An antibody Fv against a Flavobacterium DUF2007 protein

Let's begin with a methionine. It sits near the end of the last helix of our target, a DUF2007 domain-containing protein from Flavobacterium, and offers a flexible, greasy side chain to an antibody Fv. Every structure and binding effect I describe is predicted by computation, and none is measured at the bench.

Here is the target: MGMMKVFSGGETLALTLQTKLEEAGVDTIVKNNVQTAKVSGAGAKGLAVEVFINEAYFAKANPVIEAFRMSLG

And here is the starting Fv: VH: QVQLVQSGAEVKKPGSSVKVSCKASGYTSDYSGISWVRQAPGQGLEYLGIIVPDFDKPNYNEKFKGRVTITADKSTSTAYMELSSLRSEDTAVYYCARDAFGYSDGGMGIDVWGQGTMVTVSS VL: DVVMTQSPLSLPVTLGQPASISCRSSQSLVWYFGVNLLYWFQQRPGQSPRRLIYKASNRDSGVPDRFSGSGSGTDFTLKISRVEAEDVGVYYCMQSIKGPITFGQGTKLEIK

Folding the sequences together gives this model.
């Protein structure tokens, strides 16, 4: 049972998606990547916050993910 | 069955604004959106933007950003599109359309269109 | 923006003959699990658009089986196996992989 990435981007958006997915009953894992560590505490450069779900829950998650992507401005 | 019913035709003067309503009847999931699309006489379809009420954040086509405002009222199942600073080239039929995200076999993407609202801008 | 390009833009067809409309996107329309977020609409004269095909190849309920969609990635095709008089109108492809939603220019189908 594999994990799939459903978002990579800024922290605010990642947390928004995480909140909506968890409200829909889909557990998430949120991960800062190696780029953030390489910034040596400088912060924003290379920051990509990733959101993952178990692919077994994709059918439940997909409505949220599609709606989220269409809301991005 | 979902139906989208739009407000009636409007004749406007240049420089004014128009607000078109779109009422949904029948039912969809919480993750449906309402898109707005216009069609000038003899021309193709042009997207204005979308609102997904659960995210309470409209997304606009850059071409219209600053002139278009899209809102929704969940309590009345009604979406609105307002276009300001009207010009003659804004003369078009304005459609609302439902985007039924995550609807099983048939619900992804735009699937239901309103009847259209003719907006004529003339002096 | 994802640019959608249709060809031909004008399609005169003899009644009873096949018709084929191409739609190309400037970016891949592939969603998770190989699903293509590509849609076809028919607009008969004086009417609102009507969806024919969703997710590249799935016919909507009530759409005659002479309509079929195919393709993946960036290249898609709508086919009508035998054109009937009621098929006159303008056909649009549309993508919903990335906002803003964009349409092809439209293909005007006429009986010659």
């Amino acid at each position: 049972m594999g994990m799939m990435k459903v978002f990579s981007g800024g922290e605010t958006l990642a947390l928004t998606l995480q909140t909506k997915l968890e409200e829909a009953g889909v557990d998430t894992i949120v991960k800062n990547n190696v780029q953030t560590a390489k910034v040596s505490g400088a912060g924003a450069k290379g920051l990509a916050v990733e959101v993952f779900i178990n692919e077994a829950y994709f059918a439940k998650a997909n409505p949220v993910i599609e709606a989220f992507r269409m809301s991005l401005g | 069955q979902v139906q989208l019913v739009q407000s009636g035709a409007e004749v406007k003067k240049p420089g004014s604004s128009v607000k078109v309503s779109c009422k949904a009847s029948g039912y969809t999931s919480d993750y449906s959106g309402i898109s707005w699309v216009r069609q000038a006489p003899g021309q193709g379809l042009e997207y204005l933007g979308i609102i997904v009420p659960d995210f309470d954040k409209p997304n606009y086509n850059e071409k219209f950003k600053g002139r278009v405002t899209i809102t929704a009222d969940k309590s009345t199942s009604t979406a609105y599109m307002e276009l300001s600073s009207l010009r003659s080239e804004d003369t078009a039929v304005y459609y609302c359309a439902r985007d039924a995200f995550g609807y099983s076999d048939g619900g992804m993407g735009i699937d239901v269109w309103g009847q259209g609202t003719m907006v004529t801008v003339s002096s | 923006d994802v640019v959608m390009t249709q060809s031909p833009l004008s399609l005169p067809v003899t009644l009873g003959q096949p018709a084929s409309i191409s739609c190309r996107s400037s970016q891949s329309l592939v969603w998770y699990f190989g699903v293509n977020l590509l849609y076809w609409f028919q607009q008969r004269p004086g009417q609102s658009p009507r969806r024919l095909i969703y997710k590249a190849s799935n016919r909507d309920s009530g759409v005659p089986d002479r309509f079929s969609g195919s393709g993946s990635g960036t290249d898609f095709t709508l086919k009508i196996s035998r054109v009937e008089a009621e098929d006159v109108g303008v056909y649009y492809c549309m993508q919903s992989i990335k906002g803003p939603i964009t349409f092809g220019q439209g293909t005007k189908l006429e009986i010659k």

Numbering runs sequentially along each chain, with no antibody scheme applied, and our methionine is the target's M70. Each variant is built on the working design, meaning the best so far, and compared with it.

The first design combines heavy-chain Y31S and G102Y with light-chain I97Y. In CDR-H1, Y31 rests on the target's P63 and V64. In CDR-H3, G102 grazes target N62, P63 and E66, and in CDR-L3, the backbone of I97 hydrogen-bonds to target R69. So here's the deal with this variant: it is predicted to bind far worse. It has no reliable pose, so we can't read its contacts. Removing one ring and crowding another into a glycine's space could both hurt.

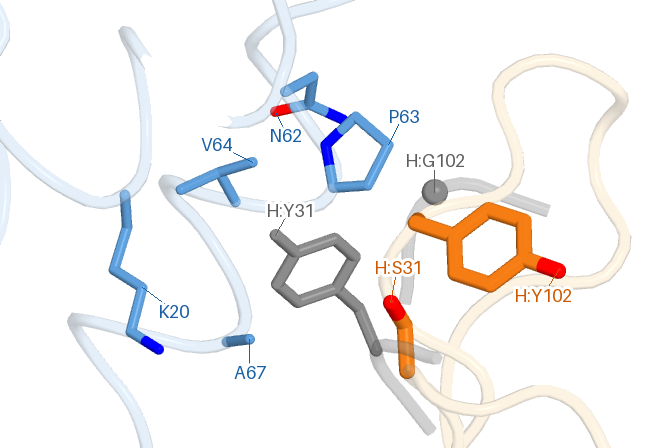
Heavy-chain Y31S and G102Y are overlaid on the earlier pose, with old side chains gray, new ones orange, and target residues including N62, P63 and V64 blue. Dashes in these pictures mark polar contacts in a single prediction; only those that persist from model to model count as bonds in the text.

Next come heavy-chain Y31H, at that same contact with target P63 and V64, and light-chain S96D, where the CDR-L3 serine brushes target M70. This variant's predicted binding falls far short of the working design's, and its placement is uncertain. Histidine offers less nonpolar surface and aspartate brings charge toward a methionine, so either may be a poor match.

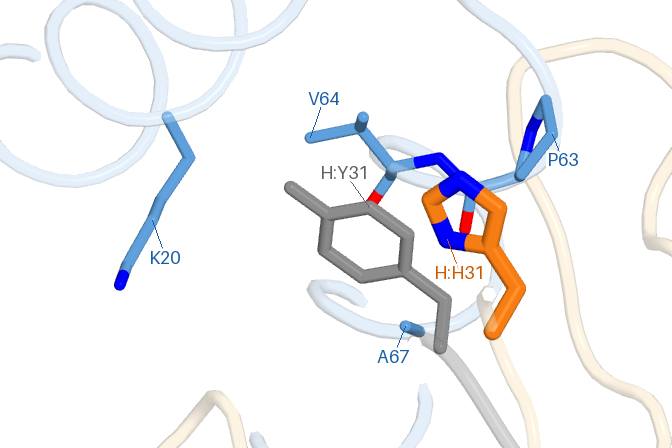
Heavy-chain Y31H is superimposed on the earlier pose beside target P63 and V64.

Now take heavy-chain Y31W and F101I with light-chain F33V. Heavy-chain Y31 covers target P63 and V64, while F101, in CDR-H3, lies across target P63, E66, A67 and M70. Light-chain F33, in CDR-L1, meets target M4 and F58. Carrying these changes, the binder forms a much weaker predicted interaction. No dependable contacts emerge. All three replacements are hydrophobic, which suggests that shape matters too.

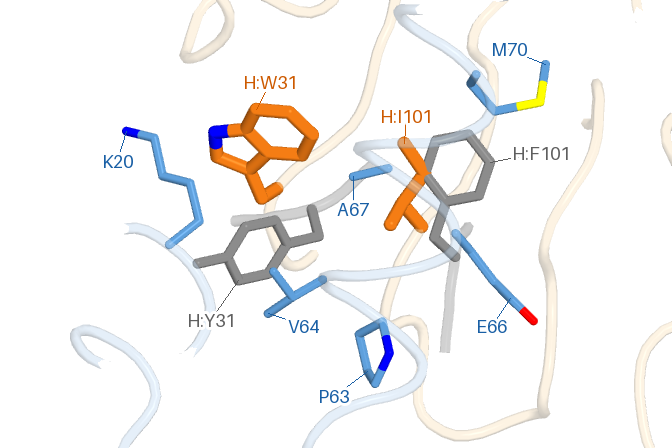
Heavy-chain F101I and Y31W appear with target P63, V64, E66, A67 and M70.

Suppose we pair heavy-chain F101E with light-chain W31Y. The phenylalanine spans that stretch of helix, and the CDR-L1 tryptophan hydrogen-bonds to target N62 while leaning on I65, E66 and R69. So, this variant versus the working design: the variant is expected to bind more weakly. Its pose is unresolved. A glutamate near target E66 is a plausible liability, though the two changes aren't separated.

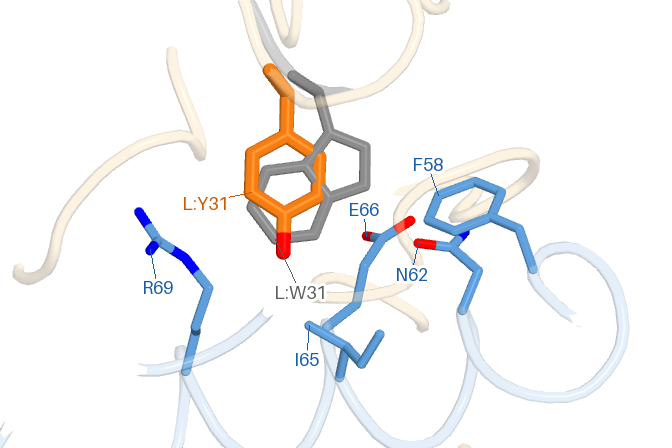
Light-chain W31Y is laid onto the earlier pose near target N62, I65, E66 and R69.

Another design joins heavy-chain F55G and F101I to light-chain Y32D. In CDR-H2, F55 nestles among the target's K20, A67, F68 and S71. Heavy-chain F101 lies along the helix, and Y32, in CDR-L1, touches target M4 and F58. Here's the deal: predicted binding is far worse. There is no trustworthy pose, but giving up three aromatic rings probably strips away much of the packing.

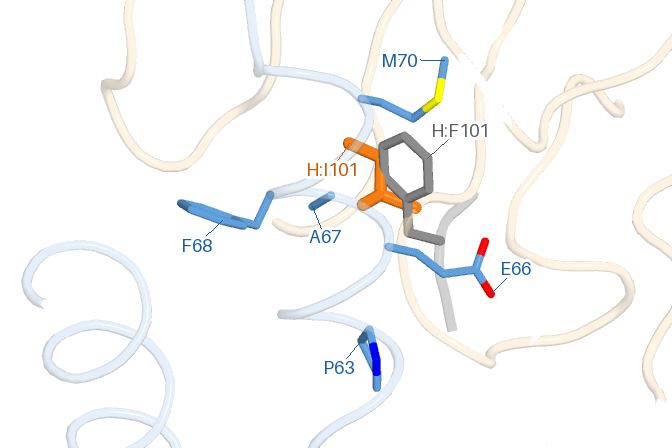
Heavy-chain F101I is overlaid on the earlier pose against target P63, E66, A67 and M70.

Consider heavy-chain V52T and N59I, both in CDR-H2, with light-chain F33H. The valine skims target A67 and S71, the asparagine touches target S71 and hydrogen-bonds to the L72 backbone, and the phenylalanine meets target M4 and F58. In the prediction, this variant badly underperforms the working design. Its placement is uncertain, so I can only suggest the cost of losing a hydrogen bond and making two nonpolar contacts more polar.

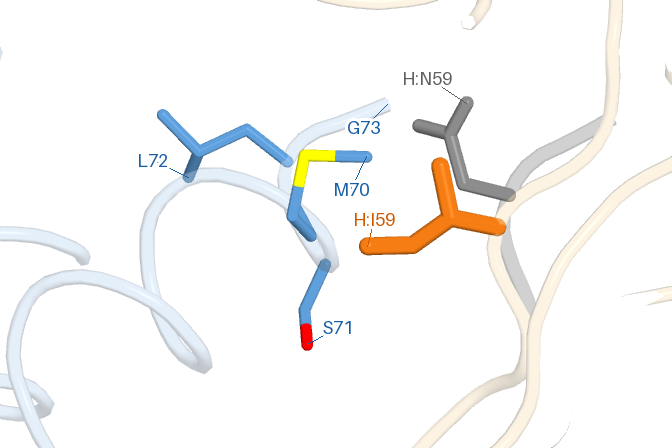
Heavy-chain N59I is placed on the earlier pose beside target M70, S71, L72 and G73.

What about heavy-chain F55Y with light-chain Y32W? The first ring sits among target K20, A67, F68 and S71, and the second against target M4 and F58. With this pair, the modelled interaction is weaker than the working design's. No convincing pose tells us why, though one or both sites may have little room for a larger side chain.

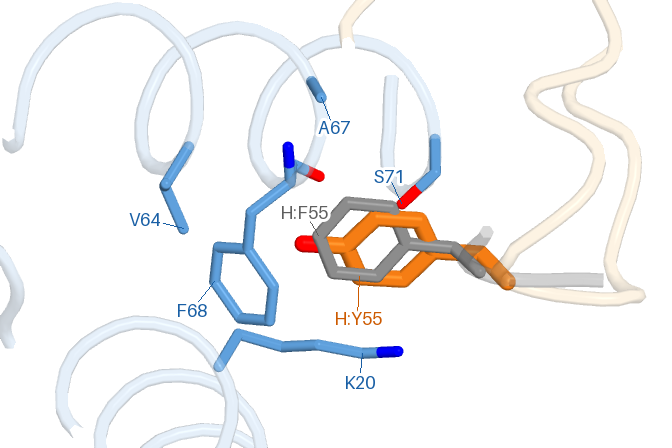
Heavy-chain F55Y is shown among target K20, A67, F68 and S71.

Now we change heavy-chain D105G and light-chain G99V. The CDR-H3 aspartate has no lasting contact, and the CDR-L3 glycine only just reaches target M70. Set against the working design, the variant is predicted to bind tighter. The valine presses on M70, and heavy-chain N59 gains a hydrogen bond to that methionine's backbone, while the new glycine makes no steady contact. Covering the methionine is a likely reason, although removing a charge or loosening CDR-H3 could contribute. Both changes enter the working design.

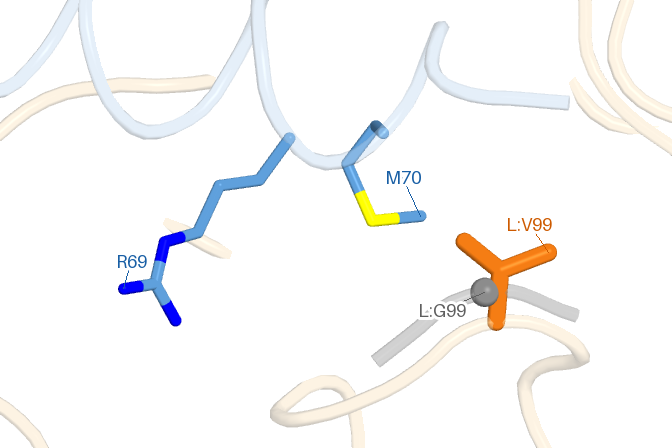
Light-chain G99V appears beside target R69 and M70.

On that background come heavy-chain F55D and light-chain Y32L. The phenylalanine still meets target K20, A67, F68 and S71. The tyrosine now covers target M4, V6 and F58 and hydrogen-bonds to the K5 backbone. Here's how this one goes: it is computed to bind far worse, with no settled pose. Aspartate probably suits the largely nonpolar patch poorly, and leucine has neither tyrosine's reach nor its hydroxyl.

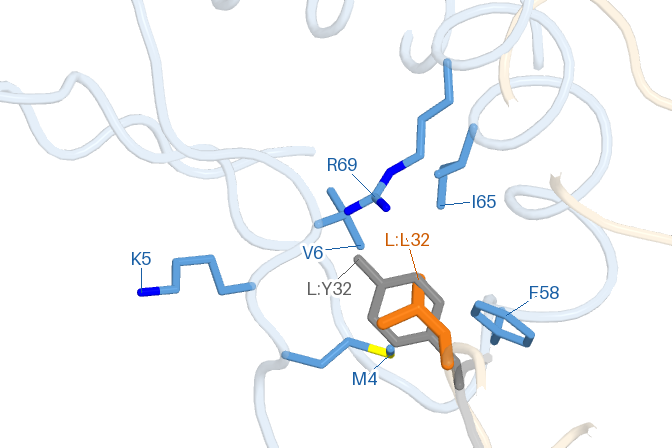
Light-chain Y32L is superimposed on the earlier pose near target M4, K5, V6 and F58.

Next are heavy-chain D54L and P58V, both in CDR-H2. The aspartate's backbone hydrogen-bonds to target K20, and the proline has no consistent contact. This variant's predicted binding outperforms the working design's. The leucine trades that bond for packing against target V64, while the new valine stays off the interface. Nearby, heavy-chain V52 settles against target A67 and M70, and heavy-chain F55 reaches target T16. The loop seems to fit this nonpolar face more closely, and either change could help. We keep both.

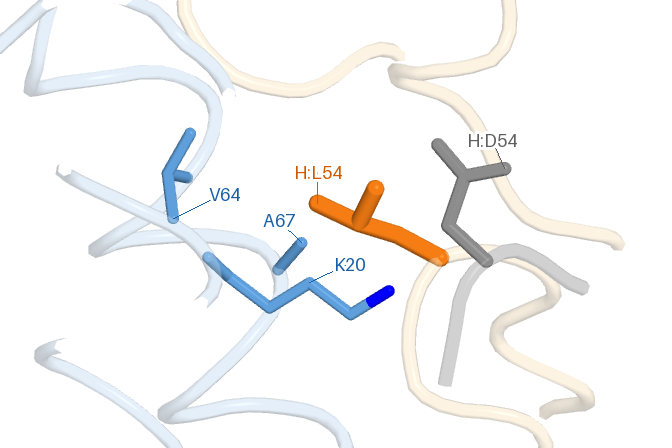
Heavy-chain D54L is shown with target K20, V64 and A67.

Then we have heavy-chain D56N and D99F with light-chain W31Y. In CDR-H2, D56 makes no steady contact, and in CDR-H3, D99 grazes target M70. The tryptophan bonds to target N62 and rests on I65, E66 and R69. Carrying all three, the binder forms a stronger predicted interaction, and this becomes the working design.

The phenylalanine lies against target M70, the asparagine stays free, and the tyrosine keeps the tryptophan's contacts except I65. The backbone of heavy-chain G107 gains a hydrogen bond to target E66. In exchange, heavy-chain I50 leaves target M70, and heavy-chain N59 loses its M70 bond and S71 contact. Replacing a charge with a ring beside the methionine plausibly helps. Since light-chain W31Y is tolerated here, suspicion for the earlier loss leans toward heavy-chain F101E, though the background differs.

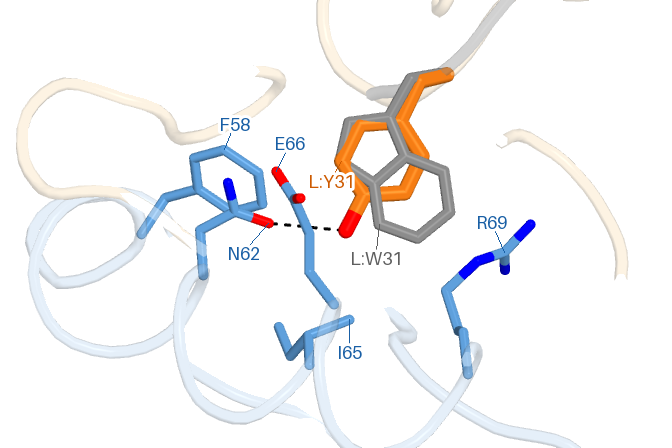
Light-chain W31Y appears with target N62, I65, E66 and R69.

Let's turn to light-chain Y32V and I101L. The tyrosine covers target M4, V6 and F58, now bonding to the V6 backbone, and the CDR-L3 isoleucine rests on target M70. So, variant versus working design: the variant is predicted to bind more weakly. The valine retains only F58 and the leucine scarcely reaches M70, although light-chain Y31 picks up target F58. Thinner packing at either site could explain the loss.

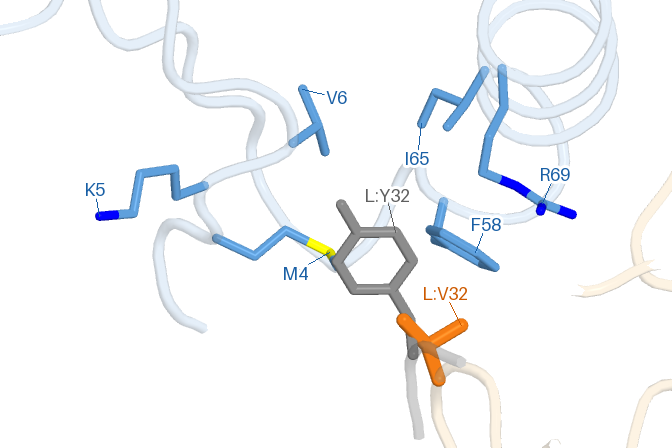
Light-chain Y32V is shown near target M4, K5, V6 and F58.

Now consider heavy-chain L54D, G105A and M108E. The leucine touches target V64 and A67. In CDR-H3, the glycine's backbone by now hydrogen-bonds to target N62, while M108 has no steady contact. The deal here is that predicted binding gets worse. The aspartate returns to the backbone bond with target K20, the alanine loses N62, and the glutamate lands near the likewise negative target E66. Heavy-chain G107 loses its bond to E66, though heavy-chain F55 gains target S71. Lost packing, lost bonds and repulsion may all contribute.

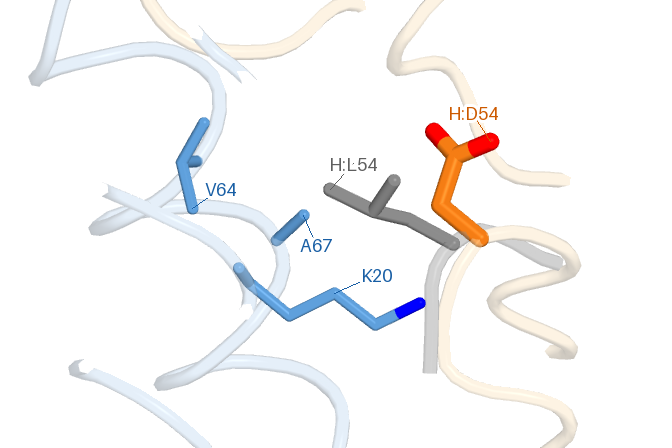
Heavy-chain L54D appears beside target K20, V64 and A67.

Take heavy-chain L54W with light-chain Y31N. The leucine sits on target V64 and A67, and the tyrosine bonds to target N62 while lying against E66 and R69. Predicted binding underperforms the working design by a wide margin. The tryptophan keeps the leucine's contacts and adds target K20, but the asparagine holds only a hydrogen bond to E66. Among other shifts, heavy-chain G107 and light-chain Y32 lose their hydrogen bonds to the target. Losing the light-chain ring may be costly, or the bulky tryptophan may displace its neighbours.

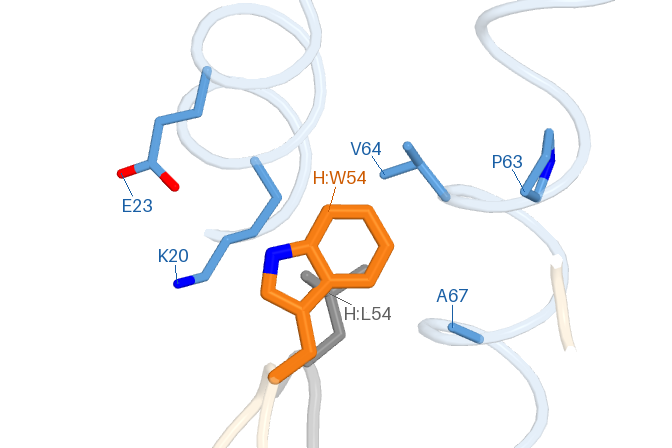
Heavy-chain L54W is shown among target K20, E23, V64 and A67.

Now take heavy-chain F55V and N59V. The phenylalanine touches target T16, K20, V64, A67 and F68, and the asparagine bonds to the backbone of target L72. With two valines, the binder's modelled interaction is weaker than the working design's. Heavy-chain V55 only skims its patch, and V59 exchanges the hydrogen bond for contact with target S71 and G73. Heavy-chain V52 also loses target M70 and S71. Valine is probably too short to replace the ring, and the missing bond may matter too.

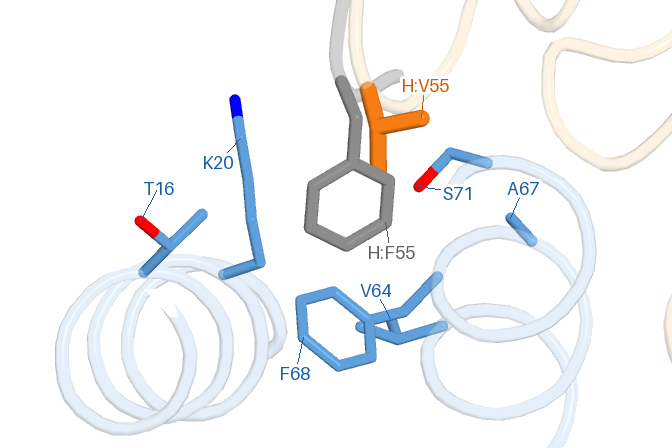
Heavy-chain F55V appears with target T16, K20, V64, A67, F68 and S71.

The best of the series therefore carries heavy-chain D54L, D56N, P58V, D99F and D105G with light-chain W31Y and G99V. It is predicted to bind far better than the start, with a confidently modelled interface.

Here is its sequence: VH: QVQLVQSGAEVKKPGSSVKVSCKASGYTSDYSGISWVRQAPGQGLEYLGIIVPLFNKVNYNEKFKGRVTITADKSTSTAYMELSSLRSEDTAVYYCARFAFGYSGGGMGIDVWGQGTMVTVSS VL: DVVMTQSPLSLPVTLGQPASISCRSSQSLVYYFGVNLLYWFQQRPGQSPRRLIYKASNRDSGVPDRFSGSGSGTDFTLKISRVEAEDVGVYYCMQSIKVPITFGQGTKLEIK

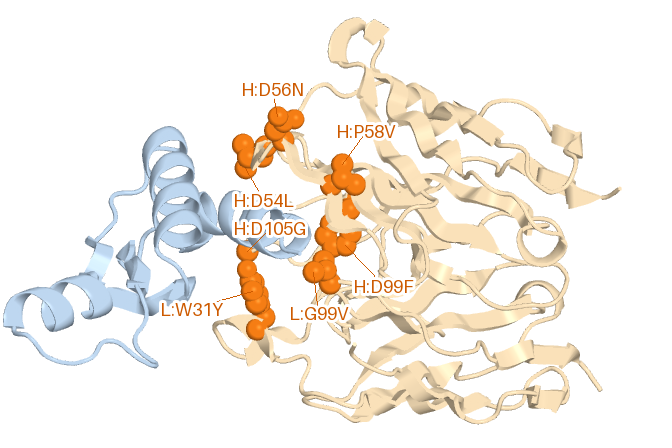
The whole final complex shows the target in pale blue and the binder in pale orange, with side chains that differ from the start as orange spheres.

So what does this target want? The changes always come in groups, so each individual preference is an inference. The predictions favor a nonpolar collar around target M70, made of heavy-chain V52, F99 and F101 and light-chain V99 and I101. Along the target's P63, V64, A67 and F68, they favor heavy-chain Y31, L54 and F55. On the light chain, they favor an aromatic hydrogen-bonding residue at position 31 beside target N62, with Y32 and F33 over target M4 and F58.

The favored polar contacts are uncharged on the binder's side: heavy-chain N59 reaches the backbone of target L72, and the backbones of heavy-chain G105 and G107 meet target N62 and E66. The predictions argue against shrinking the interface rings to small or aliphatic side chains, assuming that a bigger ring will fit, and placing acidic residues against the nonpolar face or beside target E66.